Client: My target is the Ger(X)C family spore germination C-terminal domain-containing protein from Neobacillus, possibly just one domain of it.

Target sequence: MGSAVFKEGKMIGNLTGEETRVALLLDNTSRIEDMYVSYQDPLKEKYVVGCRVKKKTATKVKVKLRKGPPLINVRVPIEIEVLSTPSMENYAEDLEKQTILKKRIESETEENLSRLVKRTQDEFKSEPFYWSLHVRPLFSSTKEYEKWDWTNKRYPFATVNLQVDVEIVGFGKQMKESEMEKVRD

Starting minibinder, 64 residues: SGLVMQVEEDGLVVVLLADTGETVEIYLDFDSKEELEEAARKIREKAKKAKSIEELFRFVESLL

Computed backbone of the complex, before any changes:
Amino acid sequence: MGSAVFKEGKMIGNLTGEETRVALLLDNTSRIEDMYVSYQDPLKEKYVVGCRVKKKTATKVKVKLRKGPPLINVRVPIEIEVLSTPSMENYAEDLEKQTILKKRIESETEENLSRLVKRTQDEFKSEPFYWSLHVRPLFSSTKEYEKWDWTNKRYPFATVNLQVDVEIVGFGKQMKESEMEKVRD
Amino acid sequence: SGLVMQVEEDGLVVVLLADTGETVEIYLDFDSKEELEEAARKIREKAKKAKSIEELFRFVESLL
């Protein structure tokens, strides 16, 4: 399922279903349902790791004003539950492997978010994540806010720094922990 | 009406407390510590005289 992108009340483009889900991670006003995502297994590259993903807390956005275009720092805290490990790697009981997995999920997610942000800046030239809410209160009048023009004069030229913070909160306990406890080898 | 300014690792944070209890945060990035400290001094002085959040923001914007 995709979504339409609007600018000034007009439809200007579309997001794919994947882009729509990724946009919900960046949107700091929306609650999201759990998402199910596969990531490349960092220890066995021919396999994937199946995960349930949700926001740990609301996405944190800081819009920094400076000489020239703004700097936007975005931190996305997410919780991951690992649901399947077809490679049979024992992530559940090995903290070093968990760190490797965490870093892979962070980097893969950051890449996906970065591609979407660049598309919204370059193609749509419109900010669809409600990040403008962090600057709107600086203006008492709609006229002055529109003159400042977040959408056309600021956002498309902003430098956006994305940081995904992953916390692995569990492994499909019945699938992995029980199997490992029963098997000696 | 209140003003709190904090120097953080990545710049200056100006926090304005509105009479309604709402806060407005302005994050500023400067090229040097000297510029940051001078800007903080000027913002503090302007805040004593400013009659609105927008007036103070316009002043802050002019320092950039």
């Amino acid at each position: 399922m995709g979504s339409a992108v609007f600018k000034e009340g007009k439809m200007i483009g579309n997001l794919t279903g994947e882009e729509t889900r990724v946009a919900l991670l960046l949107d700091n006003t929306s609650r999201i349902e759990d998402m199910y995502v596969s990531y490349q297994d960092p220890l066995k590259e021919k396999y994937v790791v199946g995960c349930r993903v949700k926001k740990k807390t609301a996405t944190k956005v800081k819009v920094k004003l400076r000489k020239g275009p703004p700097l936007i720092n975005v931190r996305v805290p997410i919780e991951i539950e690992v649901l399947s490990t077809p490679s049979m790697e024992n992530y559940a009981e090995d903290l070093e492997k968990q760190t490797i997995l965490k870093k892979r999920i962070e980097s893969e997610t950051e890449e996906n978010l970065s591609r979407l942000v660049k598309r919204t800046q370059d193609e749509f030239k419109s900010e669809p994540f409600y990040w403008s809410l962090h600057v709107r209160p600086l203006f008492s009048s709609t006229k002055e806010y529109e003159k400042w023009d977040w959408t056309n004069k600021r956002y498309p030229f902003a430098t956006v720094n994305l940081q995904v913070d992953v916390e692995i909160v569990g492994f499909g306990k019945q699938m992995k922990e029980s199997e490992m406890e029963k098997v000696r080898d | 009406s209140g003003l709190v300014m904090q120097v953080e690792e990545d710049g200056l944070v100006v926090v304005l407390l509105a009479d309604t209890g709402e806060t407005v945060e302005i994050y500023l990035d400067f090229d040097s510590k000297e510029e940051l400290e001078e800007a903080a001094r000027k913002i503090r002085e302007k805040a004593k005289k400013a009659k609105s959040i927008e007036e103070l923001f316009r002043f802050v914007e002019s320092l950039l």

Where do they meet?

Consultant: The binder's third strand pairs with the target strand running from Lys62 to Leu65. Its second helix lies against the target's hydrophobic Leu138 and Phe139 and reaches Ser140, Glu144 and Trp148. Every structure and outcome here comes from computation, not experiment.

Client: Should I expect tyrosine in place of the binder's Ile53 to boost binding?

Consultant: No, expect a decline. Ile53, on the second helix, only grazes the target's Pro137. With tyrosine there is no reliable pose, perhaps because the ring is too bulky here. The starting design remains the running best.

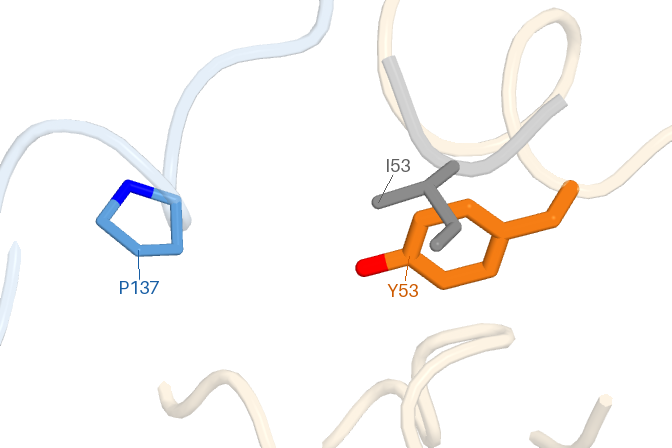
Tyrosine in place of Ile53 near the target's Pro137, with the old side chain gray, the new one orange and target residues blue. Here and below, any dashes link polar atoms that lie close in one sampled model; a bond that most other predictions lack is treated as absent in the text.

Client: Is glutamine in place of the binder's Leu64 predicted to improve on the running best?

Consultant: No, it is a predicted step backward. This terminal leucine rests against the target's Leu65 and Arg66, and the glutamine candidate has no dependable placement. A polar amide probably covers those nonpolar surfaces less well.

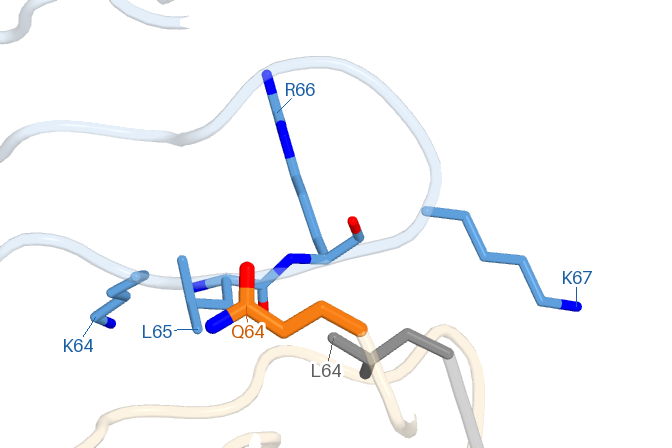
Glutamine in place of Leu64, overlaid on the earlier pose beside the target's Lys64 to Lys67.

Client: Would arginine in place of Glu8, together with serine in place of Thr23, improve our hit?

Consultant: Yes, a large predicted improvement, making this the running best. On the binder's first strand, Glu8 skims the target's Lys62, while Arg8 has no stable contact. On the third, Thr23 has none, but Ser23 hydrogen-bonds to Lys62.

The pose also shifts. The binder's Ala18 and Thr20 now meet the target's Pro137, and its Glu22 meets His134. It gives up the Asp10 salt bridge to the target's Lys64, and the packing of Val24 on Pro137 and Ile26 on Leu138. Neither edit can take the credit alone.

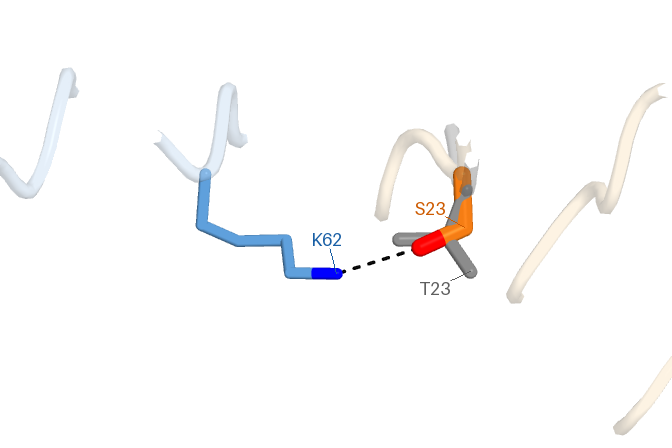
Serine in place of Thr23 near the target's Lys62, with the old binder overlaid on the new pose.

Client: Does aspartate in place of the binder's Glu54 weaken the interaction?

Consultant: Yes, it is predicted to weaken it. From the second helix, Glu54 hydrogen-bonds to the target's Ser140 and the backbones of Leu138, Ser140 and Ser141, despite the like charge of Glu144 nearby. Aspartate keeps a bond to Ser140 and contact with Phe139, but loses the backbone bonds. It seems too short to sustain the network.

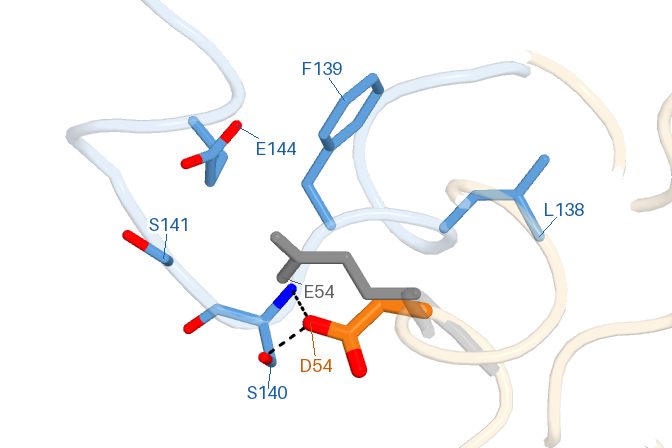
Aspartate in place of Glu54 beside the target's Leu138 to Ser141 and Glu144.

Client: Is valine in place of the binder's Ile26 an upgrade?

Consultant: Yes, a predicted upgrade, and it becomes the running best. Both side chains sit on the pairing strand against the target's Leu65, and the binder's Glu25 actually loses a salt bridge to the target's Lys64. The contacts don't explain the gain, though the smaller valine may fit more snugly.

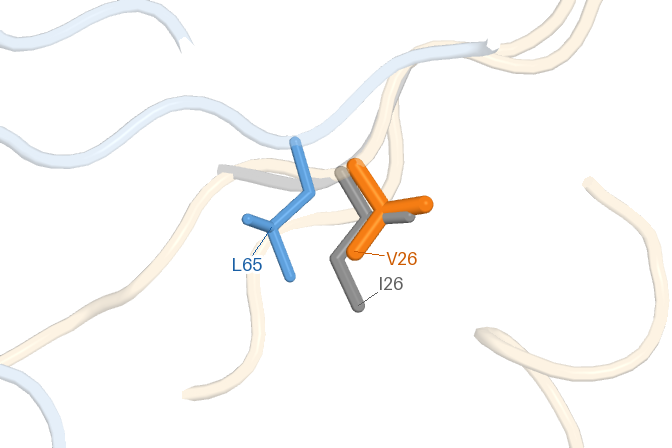
Valine in place of Ile26 against the target's Leu65.

Client: Summarise the binding consequence of methionine in place of the binder's Glu25.

Consultant: Sharply reduced binding is predicted. Glu25 makes backbone hydrogen bonds with the target's Val63 and Leu65 and lies along Lys64. Methionine could in principle keep those bonds, yet no trustworthy pose emerges. Negative charge may matter beside this lysine-bearing strand, even without a salt bridge.

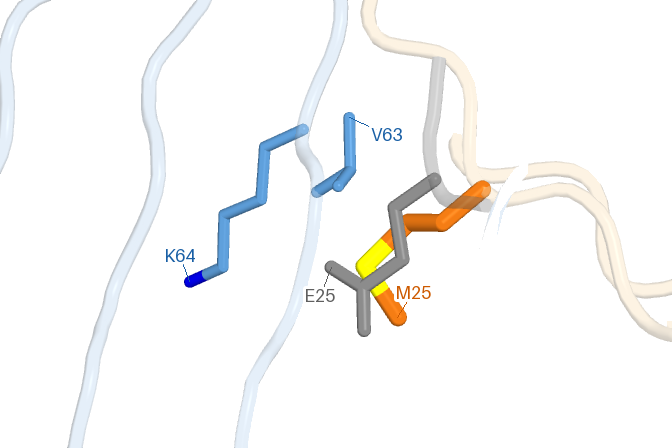
Methionine in place of Glu25, overlaid on the earlier pose by the target's Val63 and Lys64.

Client: Should I expect a boost from threonine in place of Val26 plus leucine in place of Phe57?

Consultant: No, expect a steep decline, with no settled pose. The binder's Val26 touches the target's Leu65, and its helical Phe57 nestles among Leu65, Leu138, Phe139 and Trp148. One edit adds a hydroxyl to a greasy patch and the other removes a ring from it. Either could be responsible.

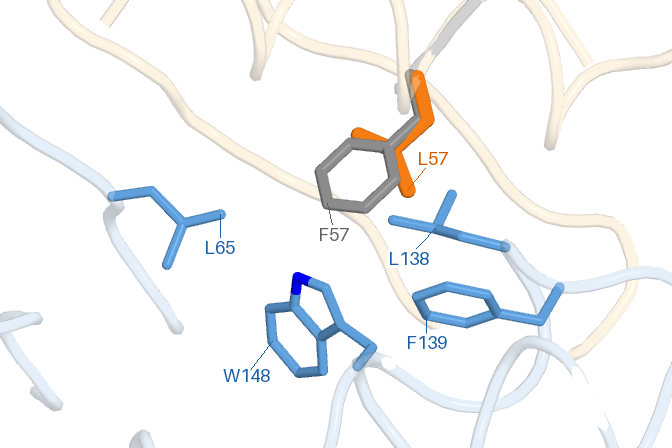
Leucine in place of Phe57, overlaid on the earlier pose among the target's Leu65, Leu138, Phe139 and Trp148.

Client: Is tyrosine in place of the binder's Glu61 predicted to beat the running best?

Consultant: No, the prediction is a step backward. Glu61, on the second helix, hydrogen-bonds to the target's Trp148 and forms a salt bridge with Arg154. Tyrosine leans on Leu65 and Trp148 and hydrogen-bonds to Arg154, which apparently doesn't repay the lost charge pair. The binder's Phe57 also loses contact with Trp148, and its Tyr27 drops a hydrogen bond to the target's Lys64.

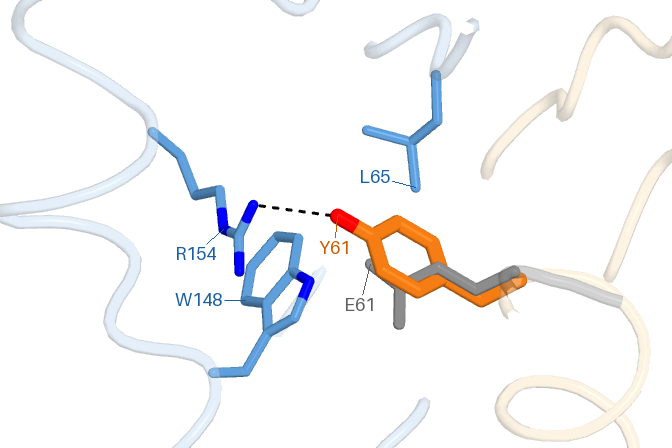
Tyrosine in place of Glu61 with the target's Leu65, Trp148 and Arg154.

Client: Would valine in place of Ala18, with lysine in place of Arg58, improve our hit?

Consultant: No, a major predicted setback, leaving the placement uncertain. The binder's Ala18, on the second strand, sits against the target's Pro137, and its helical Arg58 forms a salt bridge with the target's Glu144. Valine might crowd the proline, or lysine might reach less well, but the effects can't be separated.

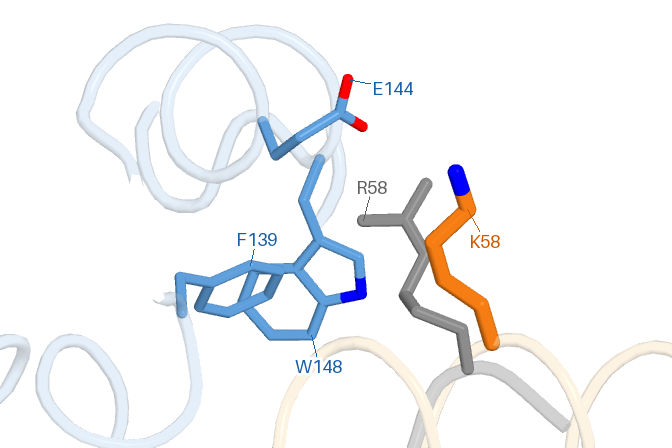
Lysine in place of Arg58, overlaid on the earlier pose near the target's Phe139, Glu144 and Trp148.

Client: Does leucine in place of the binder's Ile53 weaken the interaction?

Consultant: No, the predicted interaction is essentially unaffected, so Ile53 stays. In the current pose both residues contact the target's Leu138, and the binder's Glu54 adds a bond to the target's Ser141 backbone. Similar size and hydrophobicity probably explain why leucine passes where tyrosine struggles.

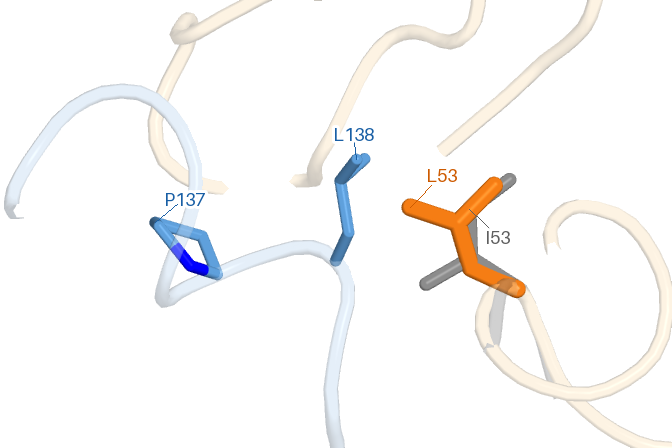
Leucine in place of Ile53 beside the target's Pro137 and Leu138.

Client: Is glutamine in place of the binder's Leu17 an upgrade?

Consultant: Yes, a predicted upgrade, carried forward as the running best. Leu17, on the second strand, has no lasting target contact, and glutamine just brushes the target's Leu138. The binder's Glu54 gains the bond to Ser141's backbone, while Thr20 leaves Pro137 and Tyr27 loses its bond to the target's Lys64. That Ser141 bond also appears with Leu53, without benefit, so the cause is unclear.

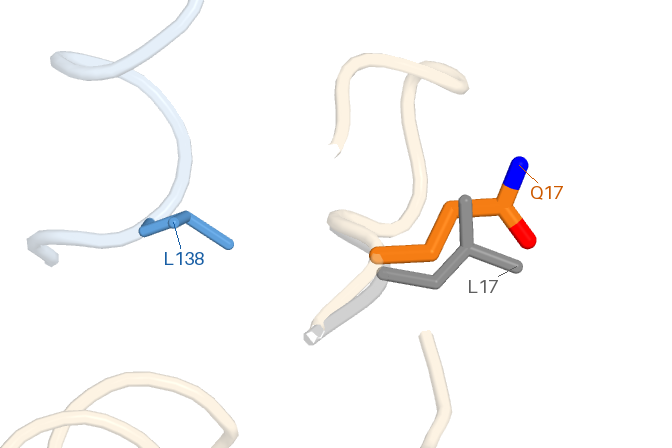
Glutamine in place of Leu17 near the target's Leu138.

Client: What is the binding consequence of phenylalanine in place of the binder's Leu16?

Consultant: Greatly reduced binding is predicted. Leu16, also on the second strand, scarcely reaches the target's Leu138, whereas phenylalanine packs against it. But the binder's Glu22 loses the target's Pro137, and Glu54 loses the Ser141 bond. The ring may wedge neighbouring contacts apart.

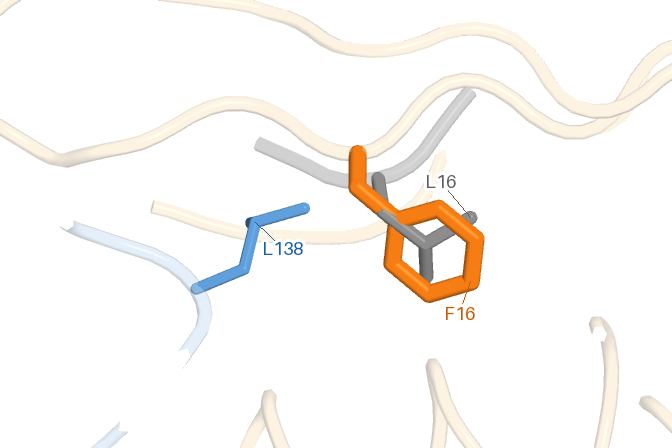
Phenylalanine in place of Leu16 against the target's Leu138.

Client: Should I expect alanine in place of the binder's Val14 to boost binding?

Consultant: No, expect a severe decline, with no credible pose. Val14 has no regular contact with the target, so the interface offers no explanation. It may support the binder's own fold from the second strand, since valine favors strands and fills more space than alanine.

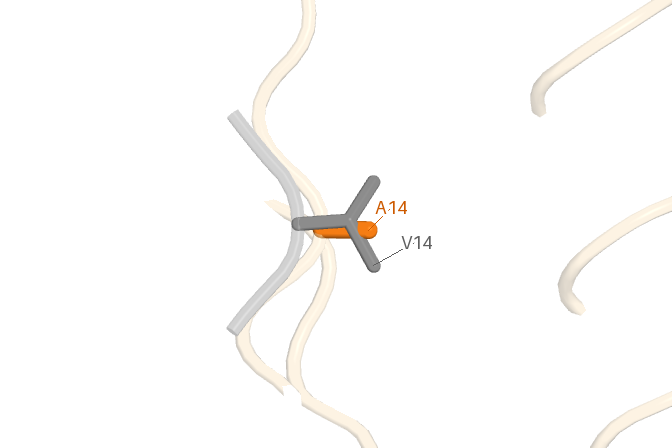
Alanine in place of Val14, overlaid on the earlier pose, with no target residue close enough to draw.

Client: Is aspartate in place of the binder's Glu22 predicted to be an improvement?

Consultant: No, they come out roughly equal, and Glu22 stays. On the third strand, both touch the target's His134 and Pro137. Aspartate adds a hydrogen bond to His134, while the binder's Ala18 picks up Leu138 and Thr20 regains Pro137. These extras bring no predicted advantage.

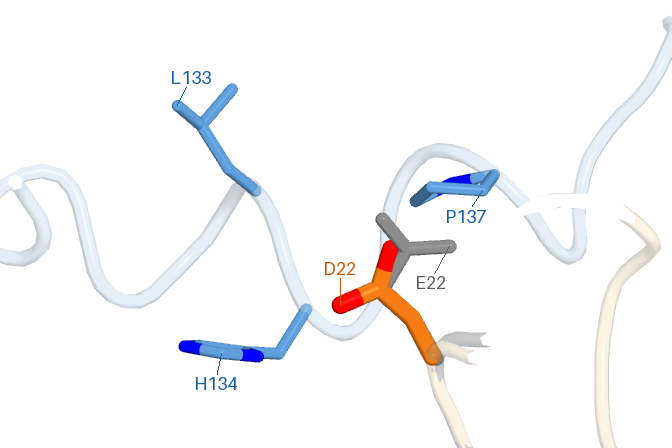
Aspartate in place of Glu22 by the target's Leu133, His134 and Pro137.

Client: Would phenylalanine in place of the binder's Tyr27 improve our hit?

Consultant: No, it's predicted to be a lateral change, so Tyr27 stays. Phenylalanine keeps the backbone bond to the target's Leu65 but no longer lies against Lys64. The binder's Ser23 and Glu25 also lose their contacts with the target's Lys62. Strand pairing appears to matter more here than the hydroxyl.

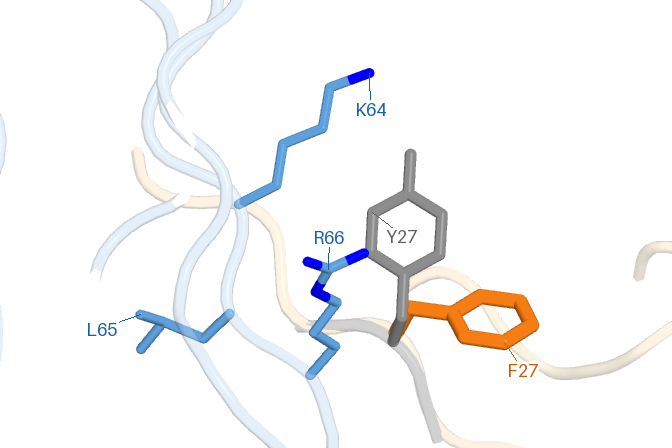
Phenylalanine in place of Tyr27 along the target's Lys64, Leu65 and Arg66.

Client: Does arginine in place of the binder's Phe57 weaken the interaction?

Consultant: Yes, drastically, according to the prediction. The ring's contacts with the target's Leu65, Leu138, Phe139 and Trp148 give way to an unresolved pose. Burying a charge in that hydrophobic cluster is probably costly.

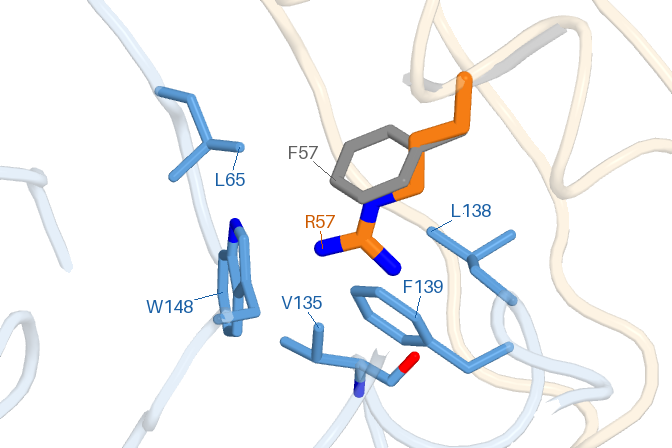
Arginine in place of Phe57, overlaid on the earlier pose among the target's Leu65, Val135, Leu138, Phe139 and Trp148.

Client: Is glutamate in place of Arg8, combined with alanine in place of Val14, an upgrade?

Consultant: No, a heavy predicted downgrade, without a reliable pose. Neither original binder residue consistently touches the target. Ala14 fares similarly on its own, so this says little about restoring Glu8.

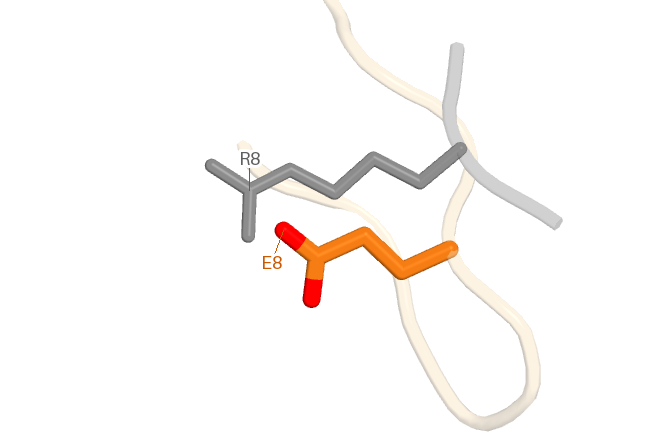
Glutamate in place of Arg8, with no target residue close enough to draw.

Client: Which design comes out best overall?

Consultant: The one carrying Arg8, Gln17, Ser23 and Val26. It is predicted to bind far better than the start, with a confidently modelled interface.

Its sequence: SGLVMQVREDGLVVVLQADTGESVEVYLDFDSKEELEEAARKIREKAKKAKSIEELFRFVESLL

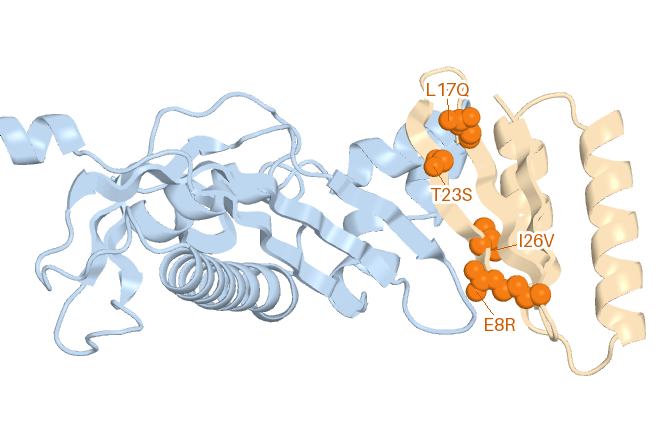
The final complex, with the target pale blue, the binder pale orange and side chains that differ from the start as orange spheres.

Client: So what does this target want from a binder?

Consultant: The predictions favor a strand that pairs with the target's Val63 and Leu65 through binder positions 25 and 27, with glutamate at 25, valine at 26 and either tyrosine or phenylalanine at 27. Ser23 reaches the target's Lys62, though its support comes only alongside Arg8.

Around the target's Leu65 and Leu138, they favor hydrophobic binder residues: Val24, phenylalanine at 57, isoleucine or leucine at 53, and Leu64 at the edge by Arg66. The binder's Glu54 supplies the reach for the target's Ser140 loop, and its Glu61 the charge for Arg154. Either acid serves at binder position 22, and glutamine is preferred to leucine at 17.

They disfavor bulky rings at binder positions 16, 53 and 61, a positive charge at 57, methionine at 25, glutamine at 64, a shorter acid at 54, and trimming Val14, even though it lies away from the target.